# Designing a minibinder for a cytokinin-activating enzyme

The target is cytokinin riboside 5'-monophosphate phosphoribohydrolase, an enzyme that releases cytokinins from their nucleotide precursors.

Target sequence: MKIGIFCSANDNIDPDFFKLTAELGRWVGEQGHTLVFGGSNQGLMECIGRAAHEAGAQTVGVVPRILEAGGRVSDSVDVNIACDNLSDRKELILARSDVFVALPGGIGTLDEVFTVAAAHTIGYHRKRVVLYNMKGFWDRAIDMLDDLQCRGFIRGRWTDFITVADSLDEVVAALG

The site in question is a surface of helices and loops that mixes hydrophobic side chains, charged residues and glycines. The binder has 63 residues and, at the outset, no reliably predicted position on the target.

Starting binder: GRIHLDEYGNELTREEKIERLVEVALRIQGEDGYADEDDEEYFAEYFSRLSDEQINEFMDTYF

In silico complex, binder last:
């Protein structure tokens, strides 16, 4: 399958996130899946790209031209798709992926998660996003979603379009 | 290409265009996770090597 990854490109984060990310990347490659990601040569993006590539996955990077021109593309990208801006990047990753996994990240990662989730709720697709809740990273976002649902701001259950996984085994089960 | 103006209506100089492009690159990279003074210097040097035509193509894309 084609697995889209949303994550941080920040190098200065908890080393355990790199370890868990590399484990997921190896699984992606060992299963013969395709990785679709932001293509950066930094942080968890570089980590997942390298681990998946070394384990035999085809890797598809979607990279803004201004960053590509500046040499910020991972050497582990097999197929490079250029885009002009972050909006185009999200659309290309969405179109090229069957399912998504969100690793630790910031505003850009949340934007990507909610873009997929929102498109699902209005019937544009049935693709799901998995929050890989490494070390409880997503707990506060989960609390926020629970609160919005409790207060009537989410139609139905947010768990119908966002799945939480607390381990690699749970991620794998959610992707199945 | 388009004419690019500052907040006072003056045409941007090459140096001013480069400054704005560096800011765009840092913002996009920073939204991925992290951008600092070393990245700023890197992009400034990168854009300083480009032709005026190449600079204007980037300006047309992002501004």

Every structure and outcome here comes from computer modelling of the complex, and none is measured. Each variant mutates the baseline, the best binder so far, and is compared with it.

## E31Y

What happens when Glu31, in the first helix of the still unplaced binder, becomes tyrosine?

Result: Predicted binding is much stronger, and E31Y enters the baseline. Tyr31 lies against target Leu86, Gly108 and Asp111, hydrogen bonding to Asp111 and the Gly108 backbone. A ring tipped with a hydroxyl probably suits this partly hydrophobic, partly acidic spot, where glutamate could be repelled.

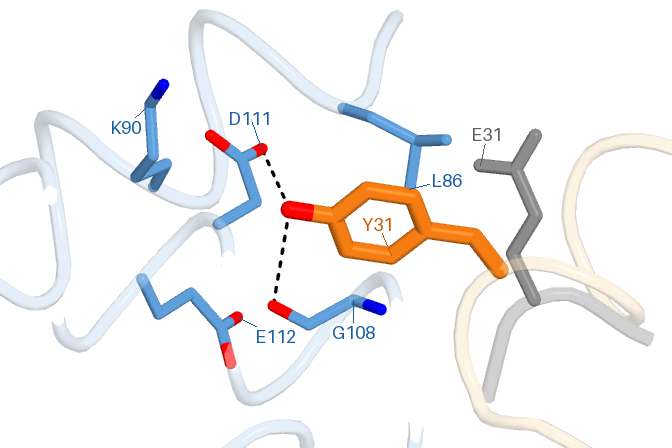
E31Y near target Leu86, Gly108 and Asp111, with the old side chain gray, the new one orange and target residues blue. Throughout, dashed lines are the polar contacts of just the one model drawn; a bond that most other predictions lack is treated as absent in the text.

## L21P and Y42L

Binder Leu21, in the first helix, rests on target Ile66. Tyr42, in the second, contacts target Gly70 and Arg72 and hydrogen bonds to the backbone of Gly70 and Gly71. What do proline at 21 and leucine at 42 do?

Result: This variant is expected to be a much weaker binder. Pro21 only grazes Ile66, and Leu42 only grazes Arg72. Proline may distort the helix, and leucine cannot make the hydroxyl's bonds, so either could be responsible.

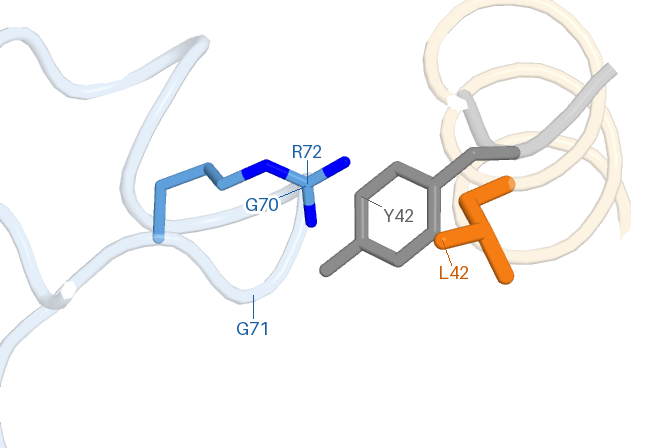
Y42L beside target Gly70, Gly71 and Arg72.

## Y34D

Tyr34, in a binder loop, lies against target Ala9, Asn10, Asp11 and Gln42. How does aspartate fare there?

Result: Predicted binding is far weaker. Asp34 keeps just a faint contact with Asn10, and binder Leu21 leaves target Ile66. The short side chain probably cannot cover the ring's surface, and its charge may be unwelcome near Asp11.

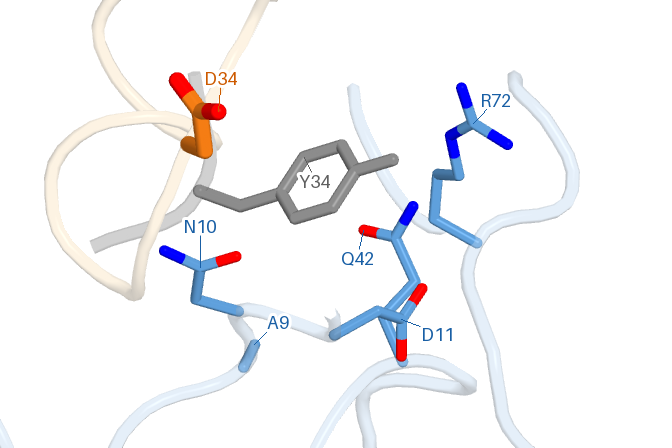
Y34D with target Ala9, Asn10, Asp11 and Gln42.

## I28F and F43M

Ile28, in the binder's first helix, touches target Pro64, Leu67 and Leu86, while Phe43, in the second, touches target Leu67, Gly70 and Arg72. What follows from phenylalanine at 28 and methionine at 43?

Result: Predicted binding is stronger, and both mutations join the baseline. Phe28 keeps the isoleucine's partners and adds target Ile66 and Asn85, while Met43 rests only on Gly70. Binder Gln29 also gains a hydrogen bond to target Gln42. The ring may fill the hydrophobic patch better, though neither mutation is tested alone.

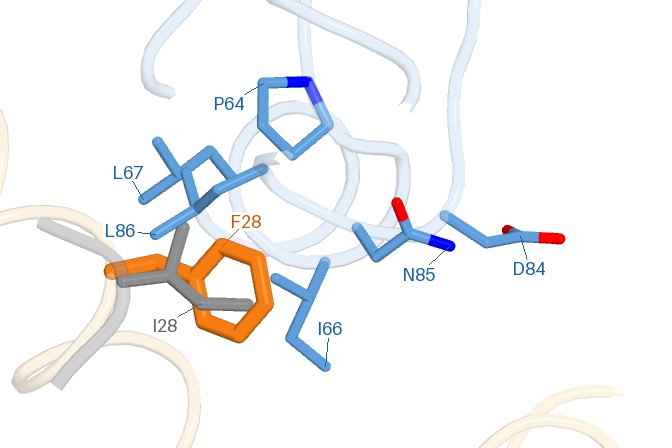
I28F among target Pro64, Ile66, Leu67, Asn85 and Leu86.

## L21H and D39E

Binder Leu21 contacts target Ile66, and Asp39, in the second helix, forms a hydrogen bond with target Gln42 and a salt bridge with Arg72. What if they become histidine and glutamate?

Result: The variant is expected to be a far weaker binder, and the model no longer places it reliably. Histidine may be too polar for Ile66, or glutamate too long for the aspartate's bonds, but there are no dependable contacts to decide between them.

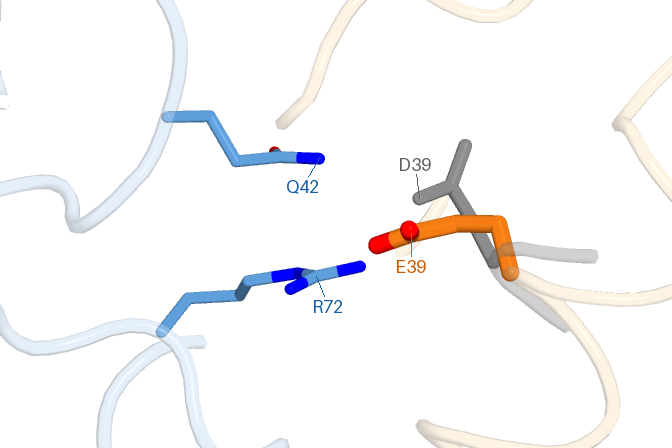
D39E near target Gln42 and Arg72, with the variant laid onto the baseline's pose.

## Y31E and D32E

Binder Tyr31 contacts target Leu86, Gly108 and Asp111. Its neighbor Asp32 touches target Met45, forms a salt bridge with Arg89 and bonds backbone to backbone with Ala9. What does glutamate at both positions do?

Result: Predicted binding is much weaker. Glu31 has no lasting target contact, while Glu32 preserves the aspartate's interactions. Losing the tyrosine is the likelier cause, since this reverses E31Y, although D32E may contribute.

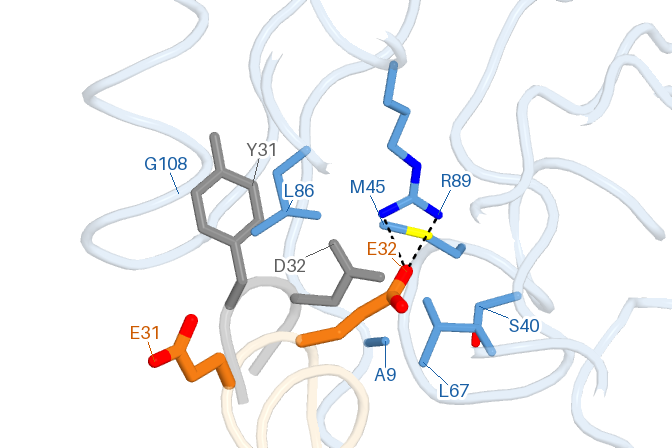
Y31E and D32E with target Ala9, Met45, Leu86, Arg89 and Gly108.

## Y31F and Y42D

Binder Tyr31 hydrogen bonds to target Gly108 and Asp111, and binder Tyr42 bonds to the target's Gly71 backbone while lying against Gly71 and Arg72. How do phenylalanine at 31 and aspartate at 42 compare?

Result: A much weaker binder is expected. Phe31 still contacts target Leu86 and Gly108 but makes neither hydrogen bond. Asp42 trades the tyrosine's contacts for a salt bridge with Arg72. The missing hydroxyl at 31 may matter, but this pair does not isolate it.

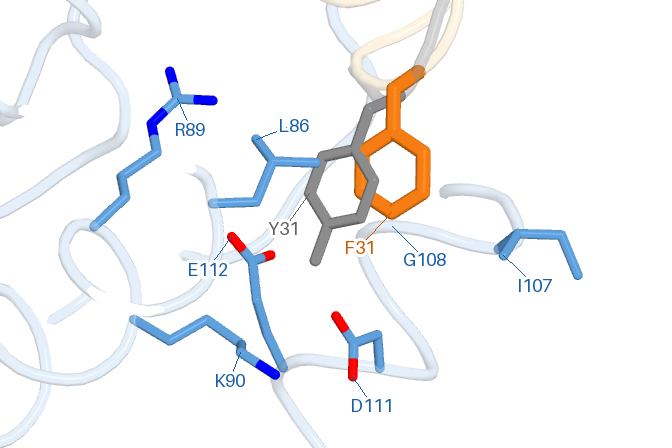
Y31F near target Leu86, Gly108 and Asp111.

## Y42N

What if binder Tyr42, which lies along target Gly71 and Arg72, changes on its own to asparagine?

Result: Predicted binding is weaker. Asn42 merely brushes Arg72, and the bond to the Gly71 backbone is gone. A short, neutral side chain seems to give up the ring's reach with little in return.

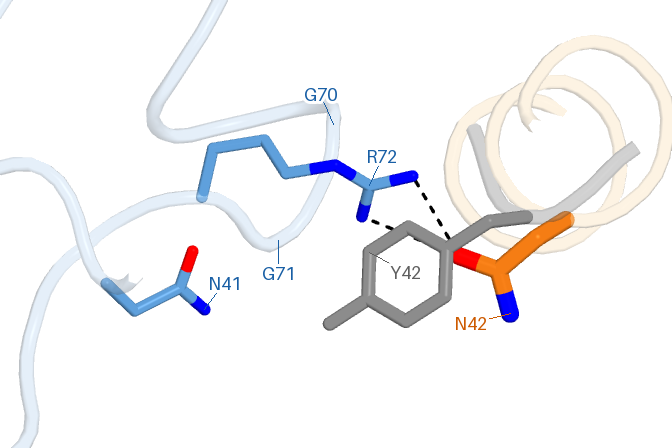
Y42N beside target Gly70, Gly71 and Arg72.

## Q29G and D39G

Gln29, in the binder's first helix, hydrogen bonds to target Gln42 and Arg72, the same residues that binder Asp39 engages. What happens when both become glycine?

Result: Predicted binding becomes far weaker. Both glycines make only marginal contact, and binder Tyr42 also loses its bond to target Gly71. Dismantling this polar network is a plausible cause, and glycine may loosen the helices too.

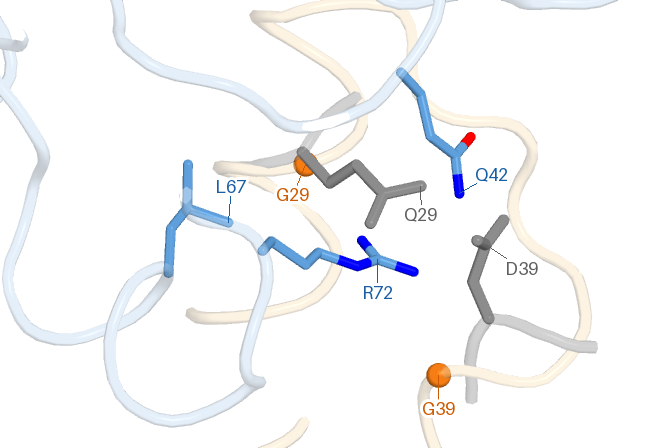
Q29G and D39G with target Gln42, Leu67 and Arg72.

## Y31P and Y46S

Binder Tyr31 sits against target Leu86, Gly108 and Asp111, and Tyr46, in the second helix, covers target Gly70 and Gly71. What comes of proline at 31 and serine at 46?

Result: This variant is expected to be a much weaker binder. Pro31 touches target Ile107 and Gly108 without hydrogen bonding, and Ser46 reaches only Gly70. Binder Asp32 loses its salt bridge with target Arg89, suggesting that proline disturbs the helix end, though the serine's share is unknown.

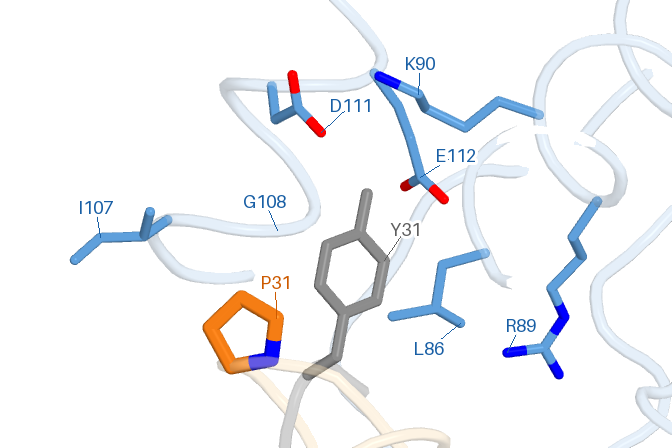
Y31P near target Leu86, Arg89, Ile107, Gly108 and Asp111.

## Q29L and G33D

Binder Gln29 bonds to target Gln42 and Arg72, while Gly33, in the following loop, scarcely meets target Ser8 and Asn10. What do leucine at 29 and aspartate at 33 bring?

Result: Predicted binding is weaker. Leu29 lies against target Leu67 and Arg72, and Asp33 hydrogen bonds to Ser8 and the Gly106 backbone. These contacts may not repay the glutamine's lost bonds, or the loop may need glycine's flexibility.

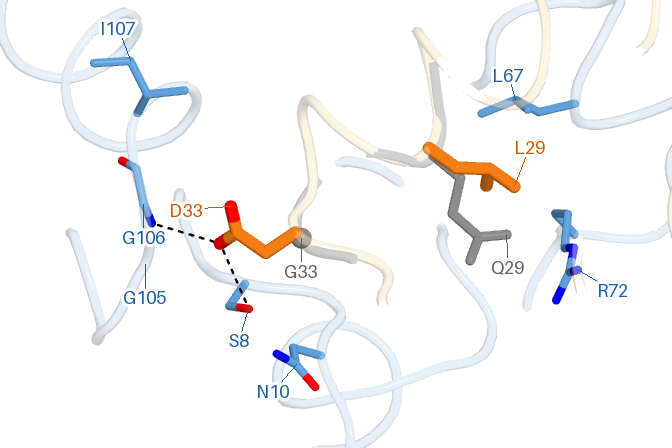
Q29L and G33D with target Ser8, Asn10, Leu67, Arg72 and Gly106.

## Y62Q

Tyr62, in the binder's third helix, rests on target Ile66 and hydrogen bonds to the backbone of Asp84. How does glutamine do in its place?

Result: The variant is expected to be a far weaker binder. Gln62 keeps both interactions, so its own contacts do not explain the drop. Elsewhere, binder Gln29 loses its bonds to target Gln42 and Arg72, and Tyr31 its bond to target Gly108. The ring may help seat the binder as a whole.

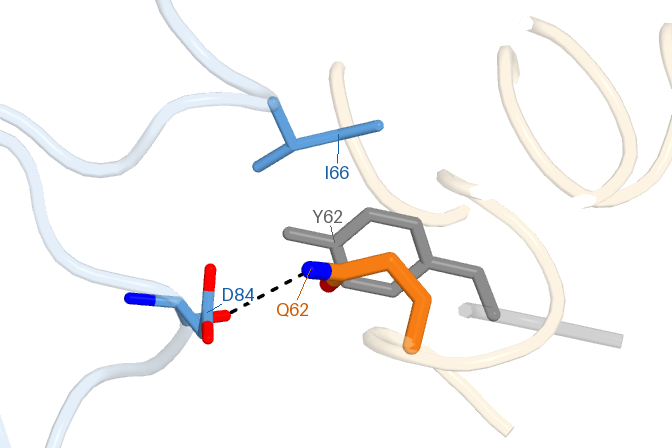
Y62Q beside target Ile66 and Asp84.

## L21Y and F28Y

Binder Leu21 touches target Ile66, and Phe28 occupies the patch around target Pro64, Leu67 and Leu86. What if both become tyrosine?

Result: Predicted binding is much weaker. Both tyrosines keep the old partners, although binder Phe58 leaves Ile66. The contacts explain little here; a buried hydroxyl at 28 or crowding at 21 is possible.

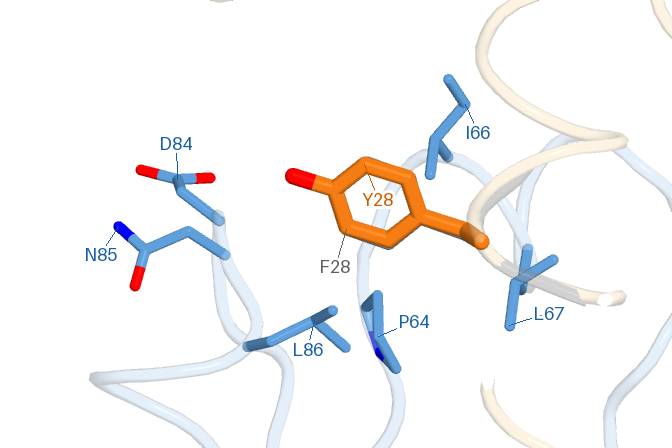
F28Y among target Pro64, Ile66, Leu67, Asn85 and Leu86.

## Y42D and Y46V

Binder Tyr42 and Tyr46 together cover target Gly70, Gly71 and Arg72. What is the effect of aspartate at 42 with valine at 46?

Result: Predicted binding is about the same, and the baseline stays. Asp42 forms a salt bridge with Arg72, and Val46 touches Gly70. That charge pair, unavailable to asparagine or leucine, may offset the lost ring. This also points toward Y31F as the main cost in the earlier variant containing Y42D.

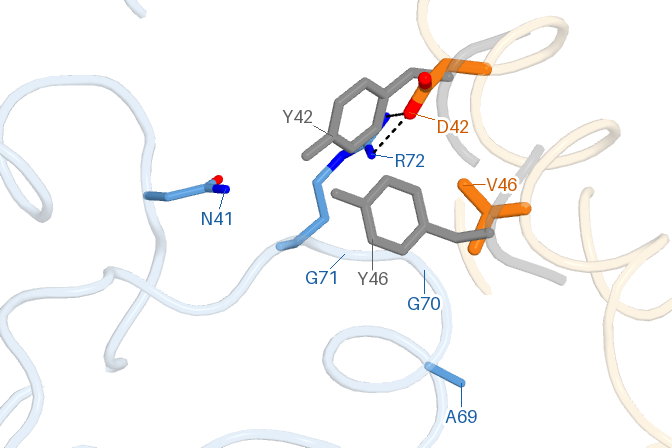
Y42D and Y46V along target Gly70, Gly71 and Arg72.

## Y46N and F47I

In the binder's second helix, Tyr46 contacts target Gly70 and Gly71, and Phe47 contacts target Ile66, Ala69 and Gly70. How do asparagine at 46 and isoleucine at 47 fare?

Result: This variant is expected to be a stronger binder, and both mutations enter the baseline. Asn46 keeps both glycine contacts, Ile47 retains Ala69 and Gly70, and binder Leu50 now reaches Ala69. Smaller side chains may fit this glycine-rich stretch more snugly, but the credit cannot be divided between them.

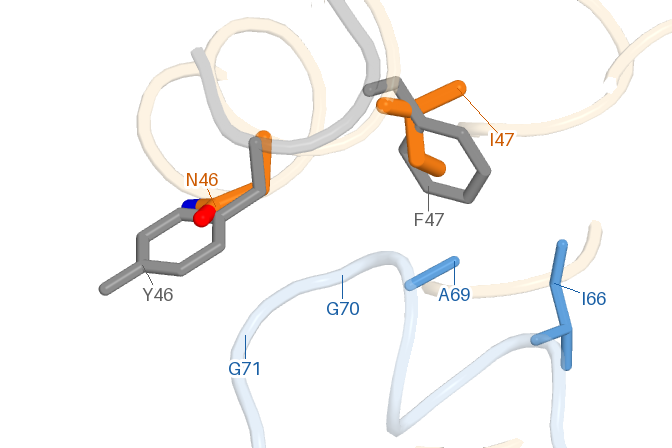
Y46N and F47I with target Ile66, Ala69, Gly70 and Gly71.

## S51T and N56D

Neither Ser51, in a binder loop, nor Asn56, in the third helix, has a lasting target contact. What happens with threonine and aspartate, respectively?

Result: Predicted binding is essentially unchanged, and neither mutation is kept. The new residues also stay clear of the target, which probably explains the tolerance.

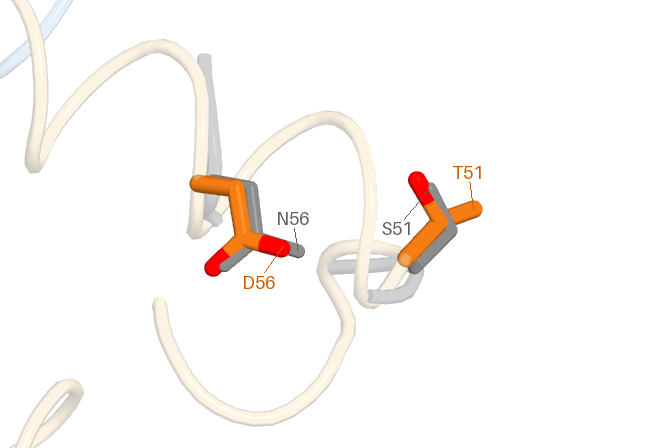
S51T and N56D, with no target residue close enough to draw.

## T13N

Thr13, in a loop before the binder's first helix, makes no consistent target contact. What does asparagine do there?

Result: The variant is expected to bind about as well as the baseline, which stays. Asn13 likewise finds no partner, so the swap probably leaves the interface alone.

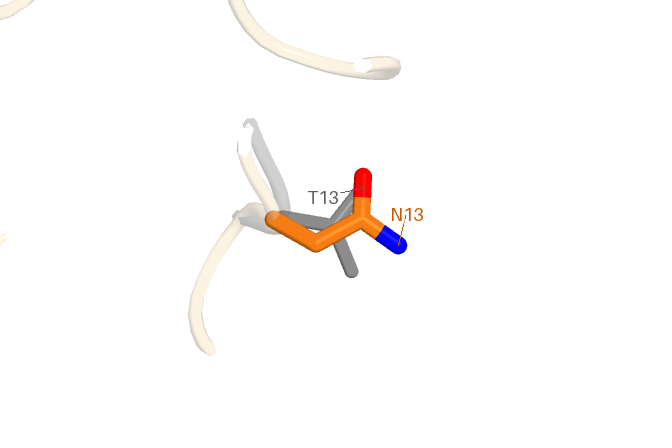
T13N, with no target residue near enough to show.

## Q54E

Gln54, in the binder's third helix, has no stable contact with the target. What if it becomes glutamate?

Result: Predicted binding holds about level, and the mutation is not kept. Glu54 also lies outside the interface, apparently too distant for its charge to matter.

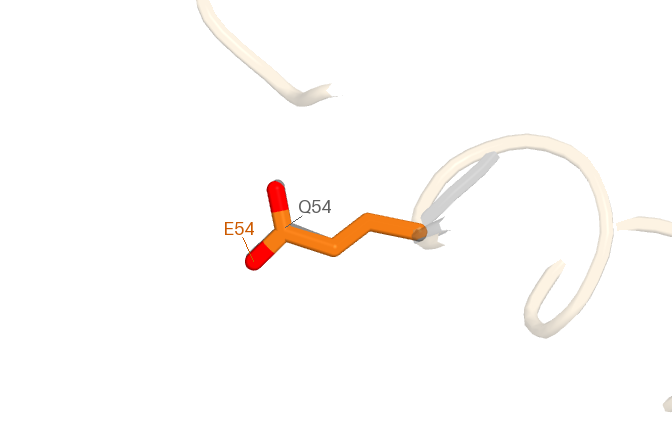
Q54E, with no target residue within drawing range.

## The final design

The best design carries I28F, E31Y, F43M, Y46N and F47I. Its interface is modelled with confidence, and its predicted binding is much stronger than that of the starting binder.

Final binder: GRIHLDEYGNELTREEKIERLVEVALRFQGYDGYADEDDEEYMAENISRLSDEQINEFMDTYF

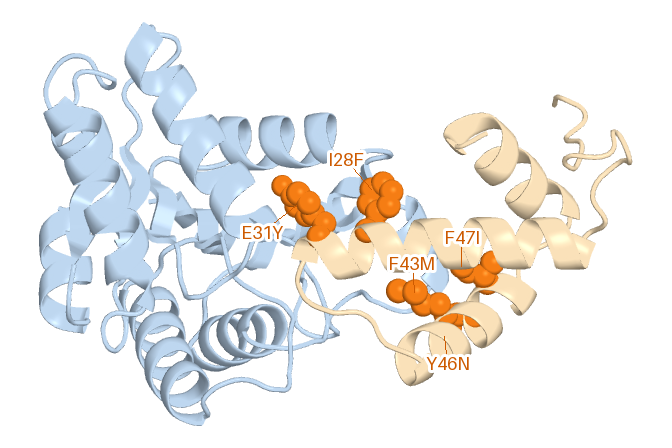
The final complex, with the target pale blue, the binder pale orange and the side chains that differ from the start as orange spheres.

## What does this target want from a binder?

The predictions most clearly favor tyrosine at binder position 31, with its ring on target Leu86 and hydrogen bonds to Gly108 and Asp111. Next to it, an acidic residue at 32 pairs with target Arg89.

The hydrophobic patch of target Pro64, Ile66, Leu67 and Leu86 is best served by Phe28, with binder Leu21, Val24, Phe58 and Tyr62 gathered around Ile66. Tyrosine is preferred to glutamine at 62, and to aspartate at 34, beside target Asn10.

Target Gln42 and Arg72 appear to want polar partners, supplied by binder Gln29 and Asp39. At binder position 42, tyrosine does better than asparagine, and aspartate may substitute when paired with Val46. Along target Ala69 to Gly71, the predictions favor the moderately sized Met43, Asn46 and Ile47, each introduced as part of a pair.

The predictions argue against removing the ring or hydroxyl at 31, putting proline in the first helix, replacing Leu21, or stripping the polar side chains from 29 and 39, though most of that evidence comes from paired mutations. The modest changes tried at binder positions 13, 51, 54 and 56, away from the interface, make little predicted difference.